Mutating a minibinder against an ABM domain-containing protein

The target is an ABM domain-containing protein from Actinomycetota.

Target sequence: MAGFVQIIEMKTSRYDEVDKLTDEWRAQTQGRRATGRAMVTKDRDTPNTYVVVVEFPSHEAAMKNNDLPETAQFAEQMAKLCDAPPTFRNLDLEKVESD

Starting binder sequence: NEEIEELEEEIRDLEKMVAWLMAFLGALWRMYRAVQRELREMEENGDEDEEEIERKERQMRRLMRKIQRIQRRIEELREEIEELEEELEEARRQ

Co-folded model of the target and the binder:
Amino acid sequence: MAGFVQIIEMKTSRYDEVDKLTDEWRAQTQGRRATGRAMVTKDRDTPNTYVVVVEFPSHEAAMKNNDLPETAQFAEQMAKLCDAPPTFRNLDLEKVESD
Amino acid sequence: NEEIEELEEEIRDLEKMVAWLMAFLGALWRMYRAVQRELREMEENGDEDEEEIERKERQMRRLMRKIQRIQRRIEELREEIEELEEELEEARRQ
């Protein structure tokens, strides 16, 4: 499935609001996003820190998702809810193993 | 002062937006450079797959358009911050 993974680290004390905003963005963009699973995790060791792992079929698919007009507005709204700018890691998927 | 506090909060919000967009812009630039590297590798290897080259060139153009839109938005936000900072100075002199 995923040949490209983006990892996004966010710092927020307002995760409930972030979650609602994300739900709204997903509803607005339904059927138009580059397909991929997204997993939201909370860092157990660092307070108010969330790591989102987004899977895409390819680097190209991720670039297509960035073209959605709602994504810039979403980022601006997220900024108000966060305590620091996010970090992004762009990763090629090398291998998937499962038991 | 309520006016001062409101202006300070607005400025803080806009500064957060700029910082977020700068981080996003960095991610977009890294994606752009990744495609650029792939094209250079194809050239070095003598790969003349014209369809793949054109596809990557289209990807770079789409990324550049997005990068430019984000850059313009950052400029707009910085102008708003400058205007609010002038208002804040005026409010503080009262």

All structures and binding effects described here are computed predictions, and none has been measured.

Variant 1. The binder takes two mutations: A19G in its first helix, where the alanine rests against target P85, and K66D in its second, where the lysine hydrogen-bonds to the backbone of target N66. With both, it is predicted to bind more tightly, and this becomes the current lead. G19 only grazes P85, and D66 sits near the like-charged target D67, so neither site explains the gain. It may come from a small repositioning, since binder A23 now reaches target F88 and binder A27 makes a backbone hydrogen bond to target N90.

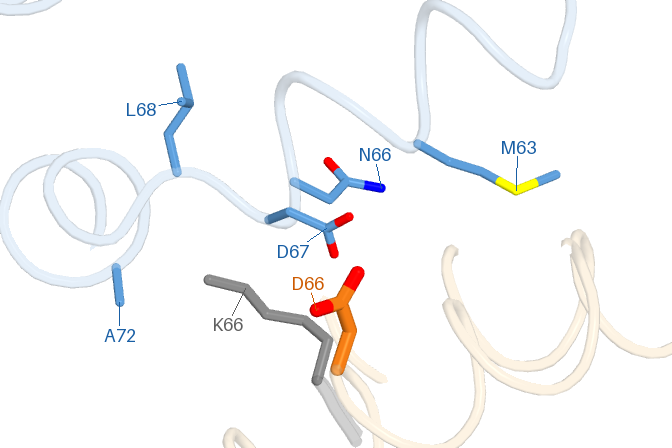
K66D, with the old side chain in gray, the new one in orange, and target M63, N66, D67, L68 and A72 in blue. The close-ups each come from a single predicted structure, whose polar contacts are dashed; the text goes by what most predictions agree on, which may be fewer bonds.

Variant 2. M17E replaces a methionine lying against target E76 and A79, and L63Y a leucine touching target M63. The pair leaves predicted affinity about where it was, and the lead stands. Y63 keeps M63 and hydrogen-bonds to target H59, but E17 puts a negative charge beside E76, and binder R62 loses its salt bridge to target D67. Gains and losses may simply cancel.

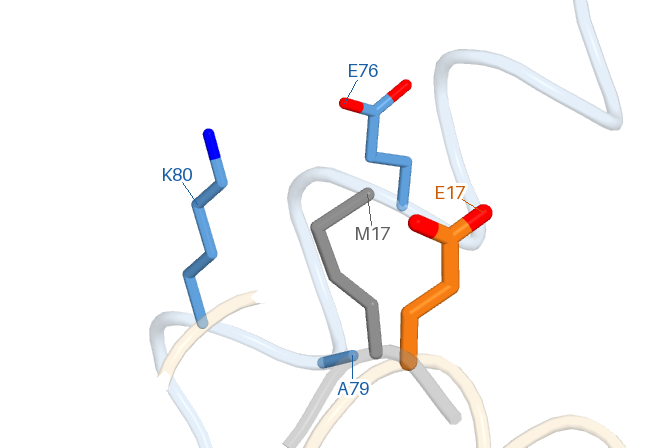
M17E, shown with target E76, A79 and K80.

Variant 3. R73N changes a second-helix arginine that leans on target E76 and forms a salt bridge with it. Swapping in asparagine is expected to make a far weaker binder, and the mutation is dropped. The complex can no longer be modelled with confidence, so there are no new contacts to read. Asparagine is short and neutral, and probably cannot replace a long, positive side chain reaching for the glutamate.

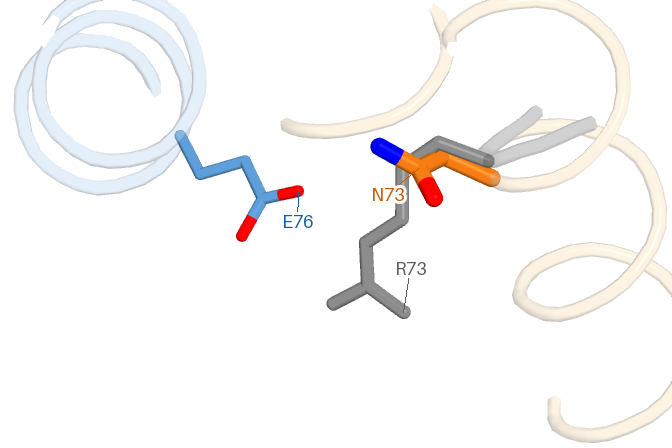
R73N, shown with target E76.

Variant 4. K16I alters the lysine that hydrogen-bonds to the backbone of target C82, in a loop, while L63Y again replaces the leucine against target M63. With these, the binder is predicted to bind far less tightly, and we keep the lead. No reliable binding arrangement emerges. Y63 was tolerated in variant 2, albeit with a different partner, so I suspect K16I, whose side chain cannot donate a hydrogen bond.

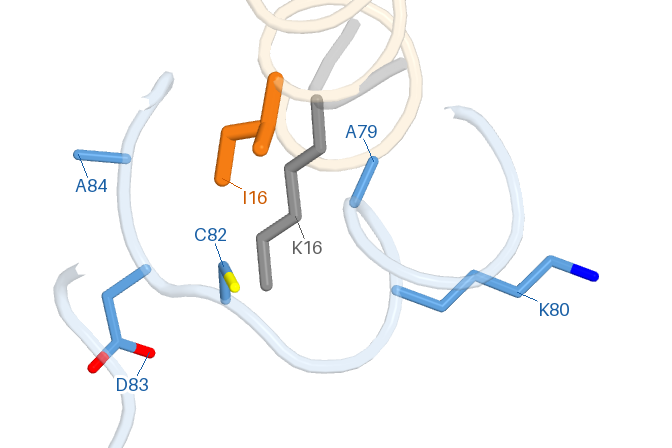
K16I, shown with target A79, K80, C82, D83 and A84.

Variant 5. A27N changes a first-helix alanine that contacts target F88 and makes a backbone hydrogen bond to N90, both strand residues. This improves predicted affinity and gives us a new lead. N27 stays against F88 and hydrogen-bonds to N90, plausibly because its short amide suits this polar neighbor. The helix also settles differently: binder W20 gains a hydrogen bond to the backbone of target A84, while binder A23 and F24 leave F88.

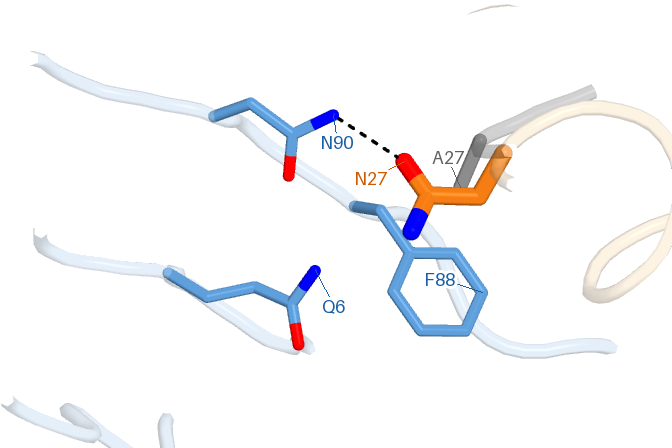
A27N, shown with target Q6, F88 and N90.

Variant 6. K16L replaces the lysine that touches target A79 and bonds to the C82 backbone, and R55E replaces the arginine salt-bridged to target E60. Swapping these in leaves a much weaker predicted binder, so neither is kept. L16 merely brushes the target, E55 faces a like charge in E60, and binder W20 loses touch with target M10. Either mutation could be costly, since each removes a polar anchor.

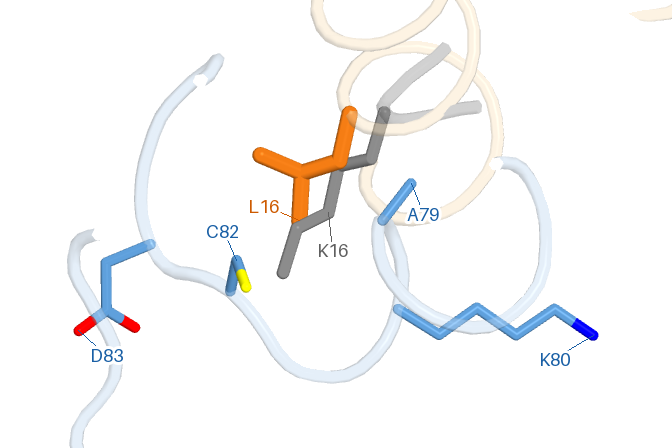
K16L, shown with target A79, K80, C82 and D83.

Variant 7. A34S adds a hydroxyl to a first-helix residue that just skims target H59. With it, the binder is expected to bind about as tightly, and the lead is unchanged. The serine is equally distant from H59, so the position is probably too peripheral to matter much.

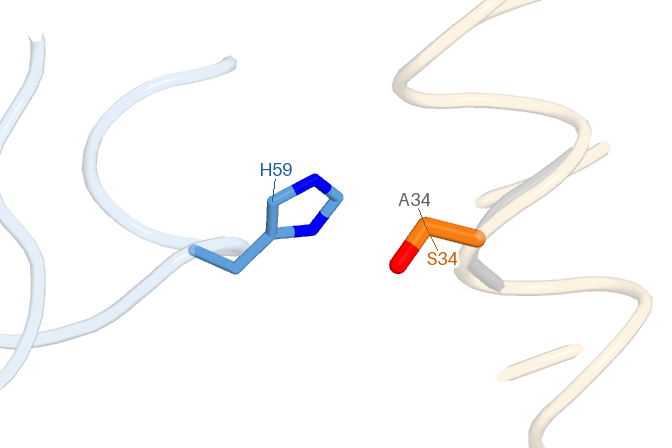
A34S, shown with target H59.

Variant 8. D66V replaces the aspartate that contacts target N66 and sits near the negative D67. Predicted affinity stays much the same, and the aspartate remains. Valine nestles against both residues, and binder R69 moves its hydrogen bond from the backbone of N66 to that of D67. Removing the like charge brings no clear benefit, perhaps because nearby binder arginines already offset it.

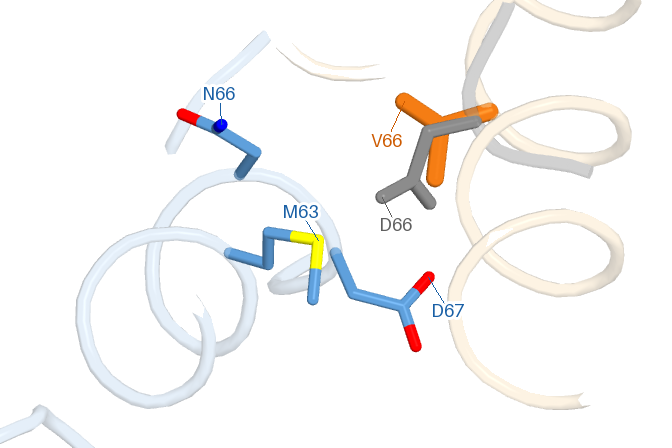
D66V, shown with target M63, N66 and D67.

Variant 9. Three first-helix mutations come together: M17V at a residue touching target E76, F24M at one touching target N66 and T71, and A34S at the fringe near target H59. Swapping them in is predicted to give a stronger binder, which becomes the current lead. V17 fits against E76, A79 and K80 on the target helix, M24 lies between target A75 and F88, and S34 remains marginal. Since A34S alone made little difference, the gain probably comes from better nonpolar fit at 17, 24 or both.

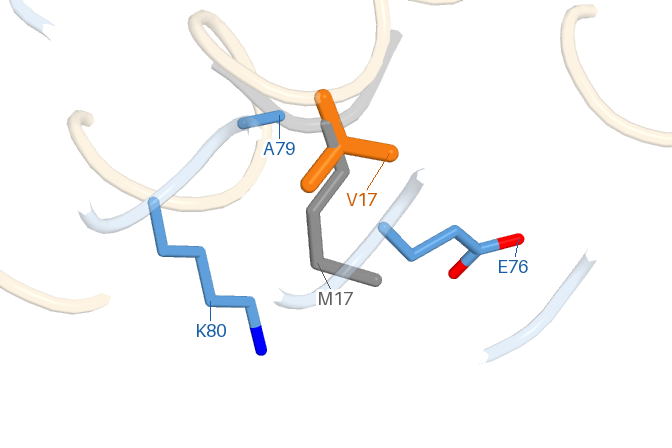
M17V, shown with target E76, A79 and K80.

Variant 10. A23R changes an alanine against target P86, M31V a methionine spanning target H59 and A62, and R62L an arginine that lies along target M63 and pairs with D67. With this set, the binder is predicted to bind less tightly, and we stay with the lead. R23 reaches P85 and F88 and hydrogen-bonds to the P86 backbone. However, V31 gives up A62 and L62 makes no lasting contact, losses that seem to outweigh what the new arginine adds.

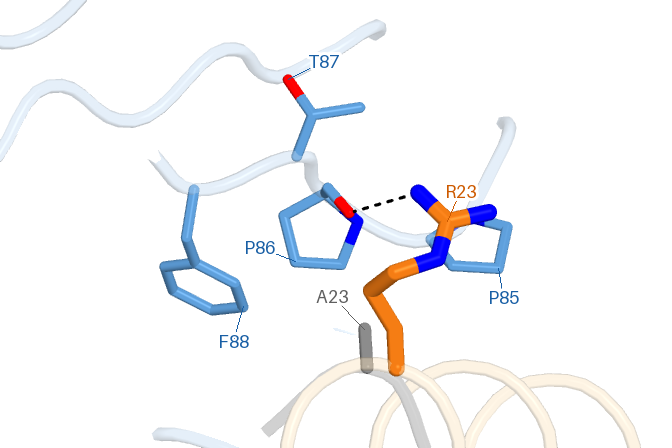
A23R, shown with target P85, P86, T87 and F88.

Variant 11. D13Y alters the aspartate against target K80, N27L the asparagine at target F88 and N90, and R73K the arginine paired with target E76. Together they sharply weaken predicted affinity and are discarded. Y13 still touches K80 and K73 keeps the salt bridge, whereas L27 retains F88 but cannot bond to N90. That missing bond is a plausible cause, though losing the negative charge beside K80 could also contribute.

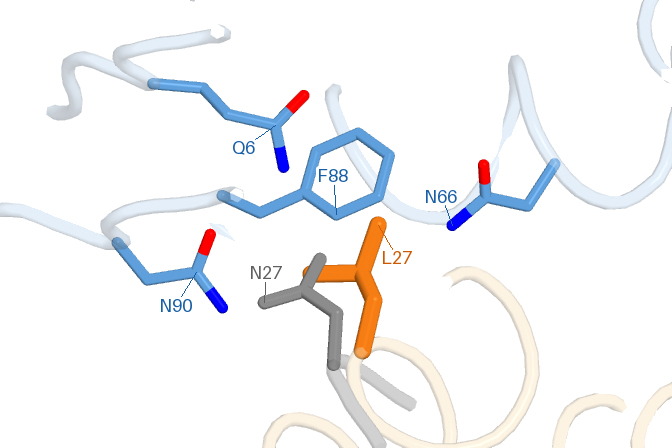
N27L, shown with target Q6, N66, F88 and N90.

Variant 12. R65K changes a second-helix arginine in only glancing contact with target D67. Swapping in lysine is predicted to leave about as good a binder, and the lead stands. K65 makes no persistent contact, but it keeps the charge, and there was apparently little to lose.

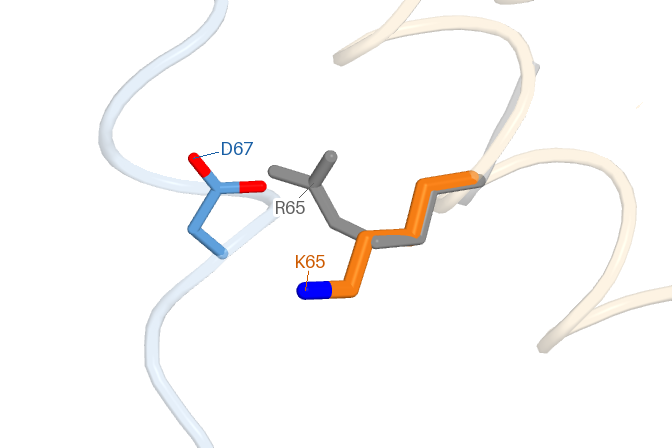
R65K, shown with target D67.

Variant 13. D66V is now tried on the current lead, where the aspartate still lies near target D67. With it, the binder is computed to bind just about as tightly, so the mutation is not adopted. V66 contacts target N66 and D67, and binder R69 trades its bond to the N66 backbone for a salt bridge with D67. This edge seems to accommodate alternative arrangements of similar worth.

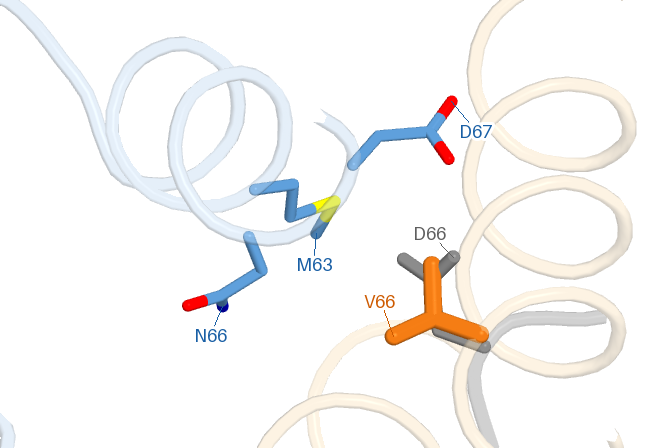
D66V, shown with target M63, N66 and D67.

Variant 14. K16T shortens the lysine at target K80 and C82. W20F shrinks the tryptophan lodged among target M10, A75, M78, A79, C82 and P86. The combination lowers predicted affinity and is set aside. F20 retains most of that largely nonpolar pocket but falls short of M10, while T16 loses the C82 hydrogen bond and only grazes A79. Lost reach at either site could be responsible.

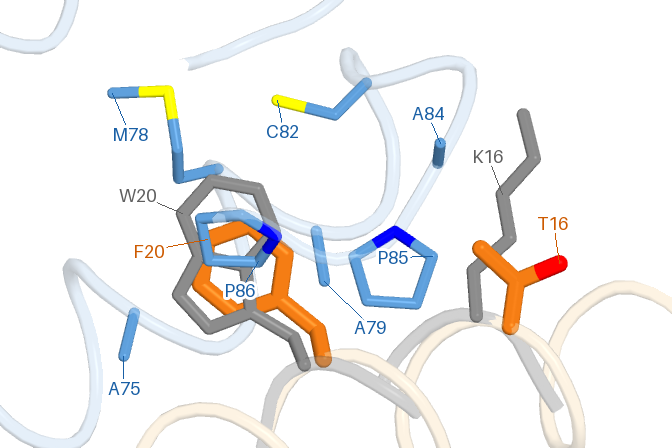
W20F and K16T, shown with target A75, M78, A79, C82, A84, P85 and P86.

Variant 15. D13H and K16R replace two residues touching target K80, the lysine also bonding to C82, and A23P replaces the alanine against target P86. Swapping in all three is expected to leave a far weaker binder, and none is carried forward. H13 keeps K80, R16 keeps the C82 bond, and P23 adds contacts with P85 and F88, so these sites offer little explanation. Proline may strain the binder's helix, and binder R62 also loses its salt bridge to target D67.

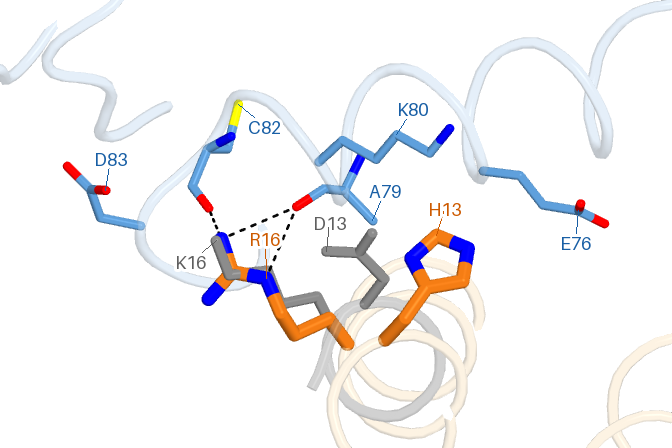
K16R and D13H, shown with target E76, A79, K80, C82 and D83.

Variant 16. M24I changes the methionine between target A75 and F88, N27V the asparagine bonded to target N90, and R73M the arginine paired with target E76. With these, the binder is predicted to bind much less tightly, and the lead is retained. I24 hardly reaches its neighbors, V27 touches F88 without bonding to N90, and M73 rests on target A72 with no salt bridge. The losses fit earlier results at 27 and 73, but their shares cannot be separated.

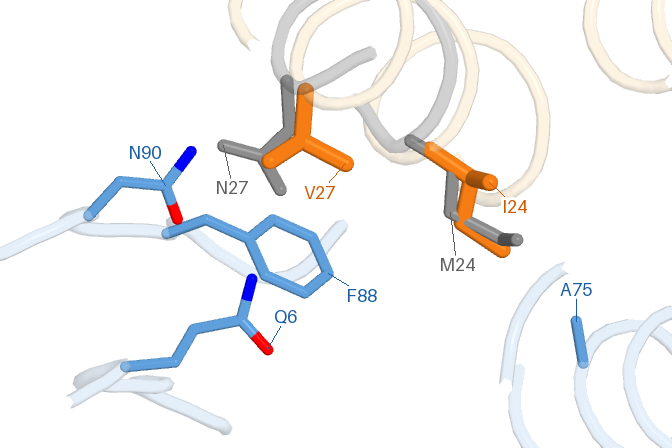
N27V and M24I, shown with target Q6, A75, F88 and N90.

Variant 17. S34D puts a negative charge in place of the serine that skims target H59. Predicted affinity is essentially unchanged, and the serine stays. D34 engages H59 no more closely, again suggesting a position at the margin of the interface.

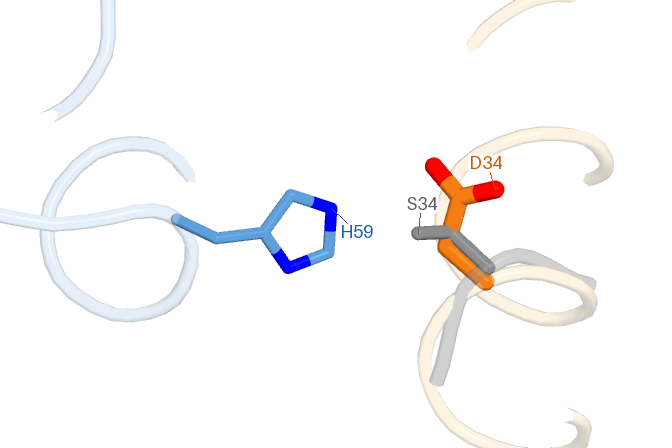
S34D, shown with target H59.

Variant 18. W20V replaces the pocket-filling tryptophan, L21Y a leucine just brushing target E76, and R62Y the arginine at target M63 and D67. Swapping these in gives a weaker predicted binder, so the lead holds. The tyrosines hydrogen-bond to E76 and D67 respectively, but V20 reaches only target A79 and P86. The new bonds probably cannot make up for a largely vacated pocket.

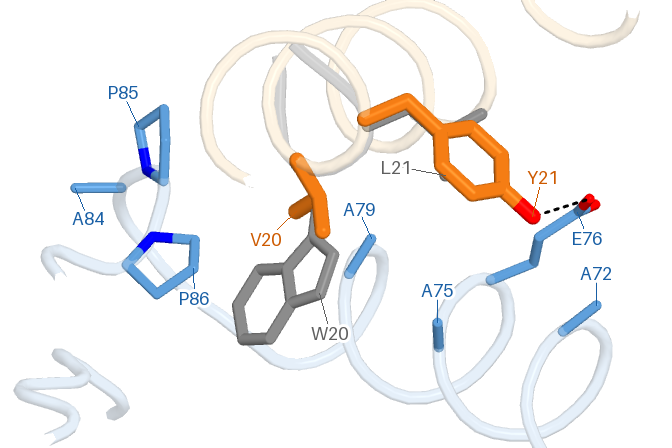
W20V and L21Y, shown with target A72, A75, E76, A79, A84, P85 and P86.

Variant 19. K16V replaces the lysine at target K80 and C82, L28N a leucine grazing target N66, and V35L a valine grazing target H59 and M63. With this trio, the binder is expected to bind far less tightly, and the variant is not kept. N28 stays marginal and L35 gains a firmer contact with H59, but V16 loses the C82 bond. Binder D13 also leaves target K80, and binder R55 loses its salt bridge to target E60. Position 16 is again the likeliest culprit, though it is never changed alone.

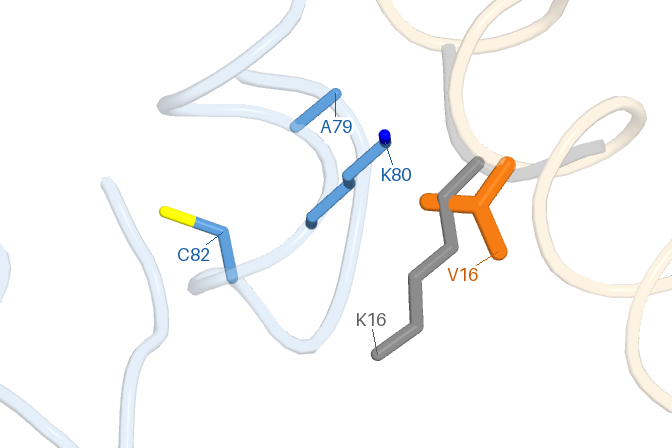
K16V, shown with target A79, K80 and C82.

The best design is therefore variant 9, carrying A19G, M17V, F24M, A27N, A34S and K66D. It is predicted to bind far better than the starting design, with a confidently modelled interface.

Final binder sequence: NEEIEELEEEIRDLEKVVGWLMAMLGNLWRMYRSVQRELREMEENGDEDEEEIERKERQMRRLMRDIQRIQRRIEELREEIEELEEELEEARRQ

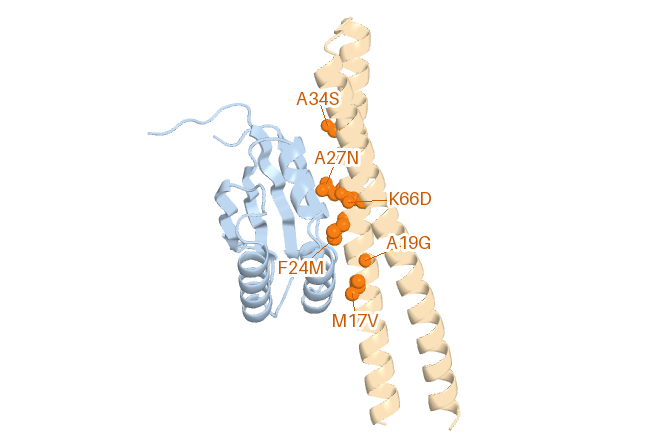
The whole final complex, with the target in pale blue, the binder in pale orange, and side chains that differ from the start as orange spheres.

Against this target, the predictions favor a first helix with a large aromatic, W20, filling the pocket from target M10 to P86. Beside it, nonpolar V17 and M24 fit the target helix, with M24 also reaching target F88, and M31 covers target H59 and A62. They also favor polar anchors: K16 for the backbone of target C82, and the short amide of N27 for target N90. On the second helix, long positive side chains suit the target's acidic residues, with R73 at E76, R55 at E60 and R62 at D67.

The evidence is cleanest for N27 and R73, each tested by a single mutation, while the other preferences are inferred from combinations. Avoid shrinking W20, putting aliphatic residues at 16 or 27, removing the charge at 73 or reversing it at 55, and placing proline within the helix. Binder positions 34, 65 and 66 appear tolerant of the substitutions tried, and extra contacts alone are no assurance of tighter predicted binding.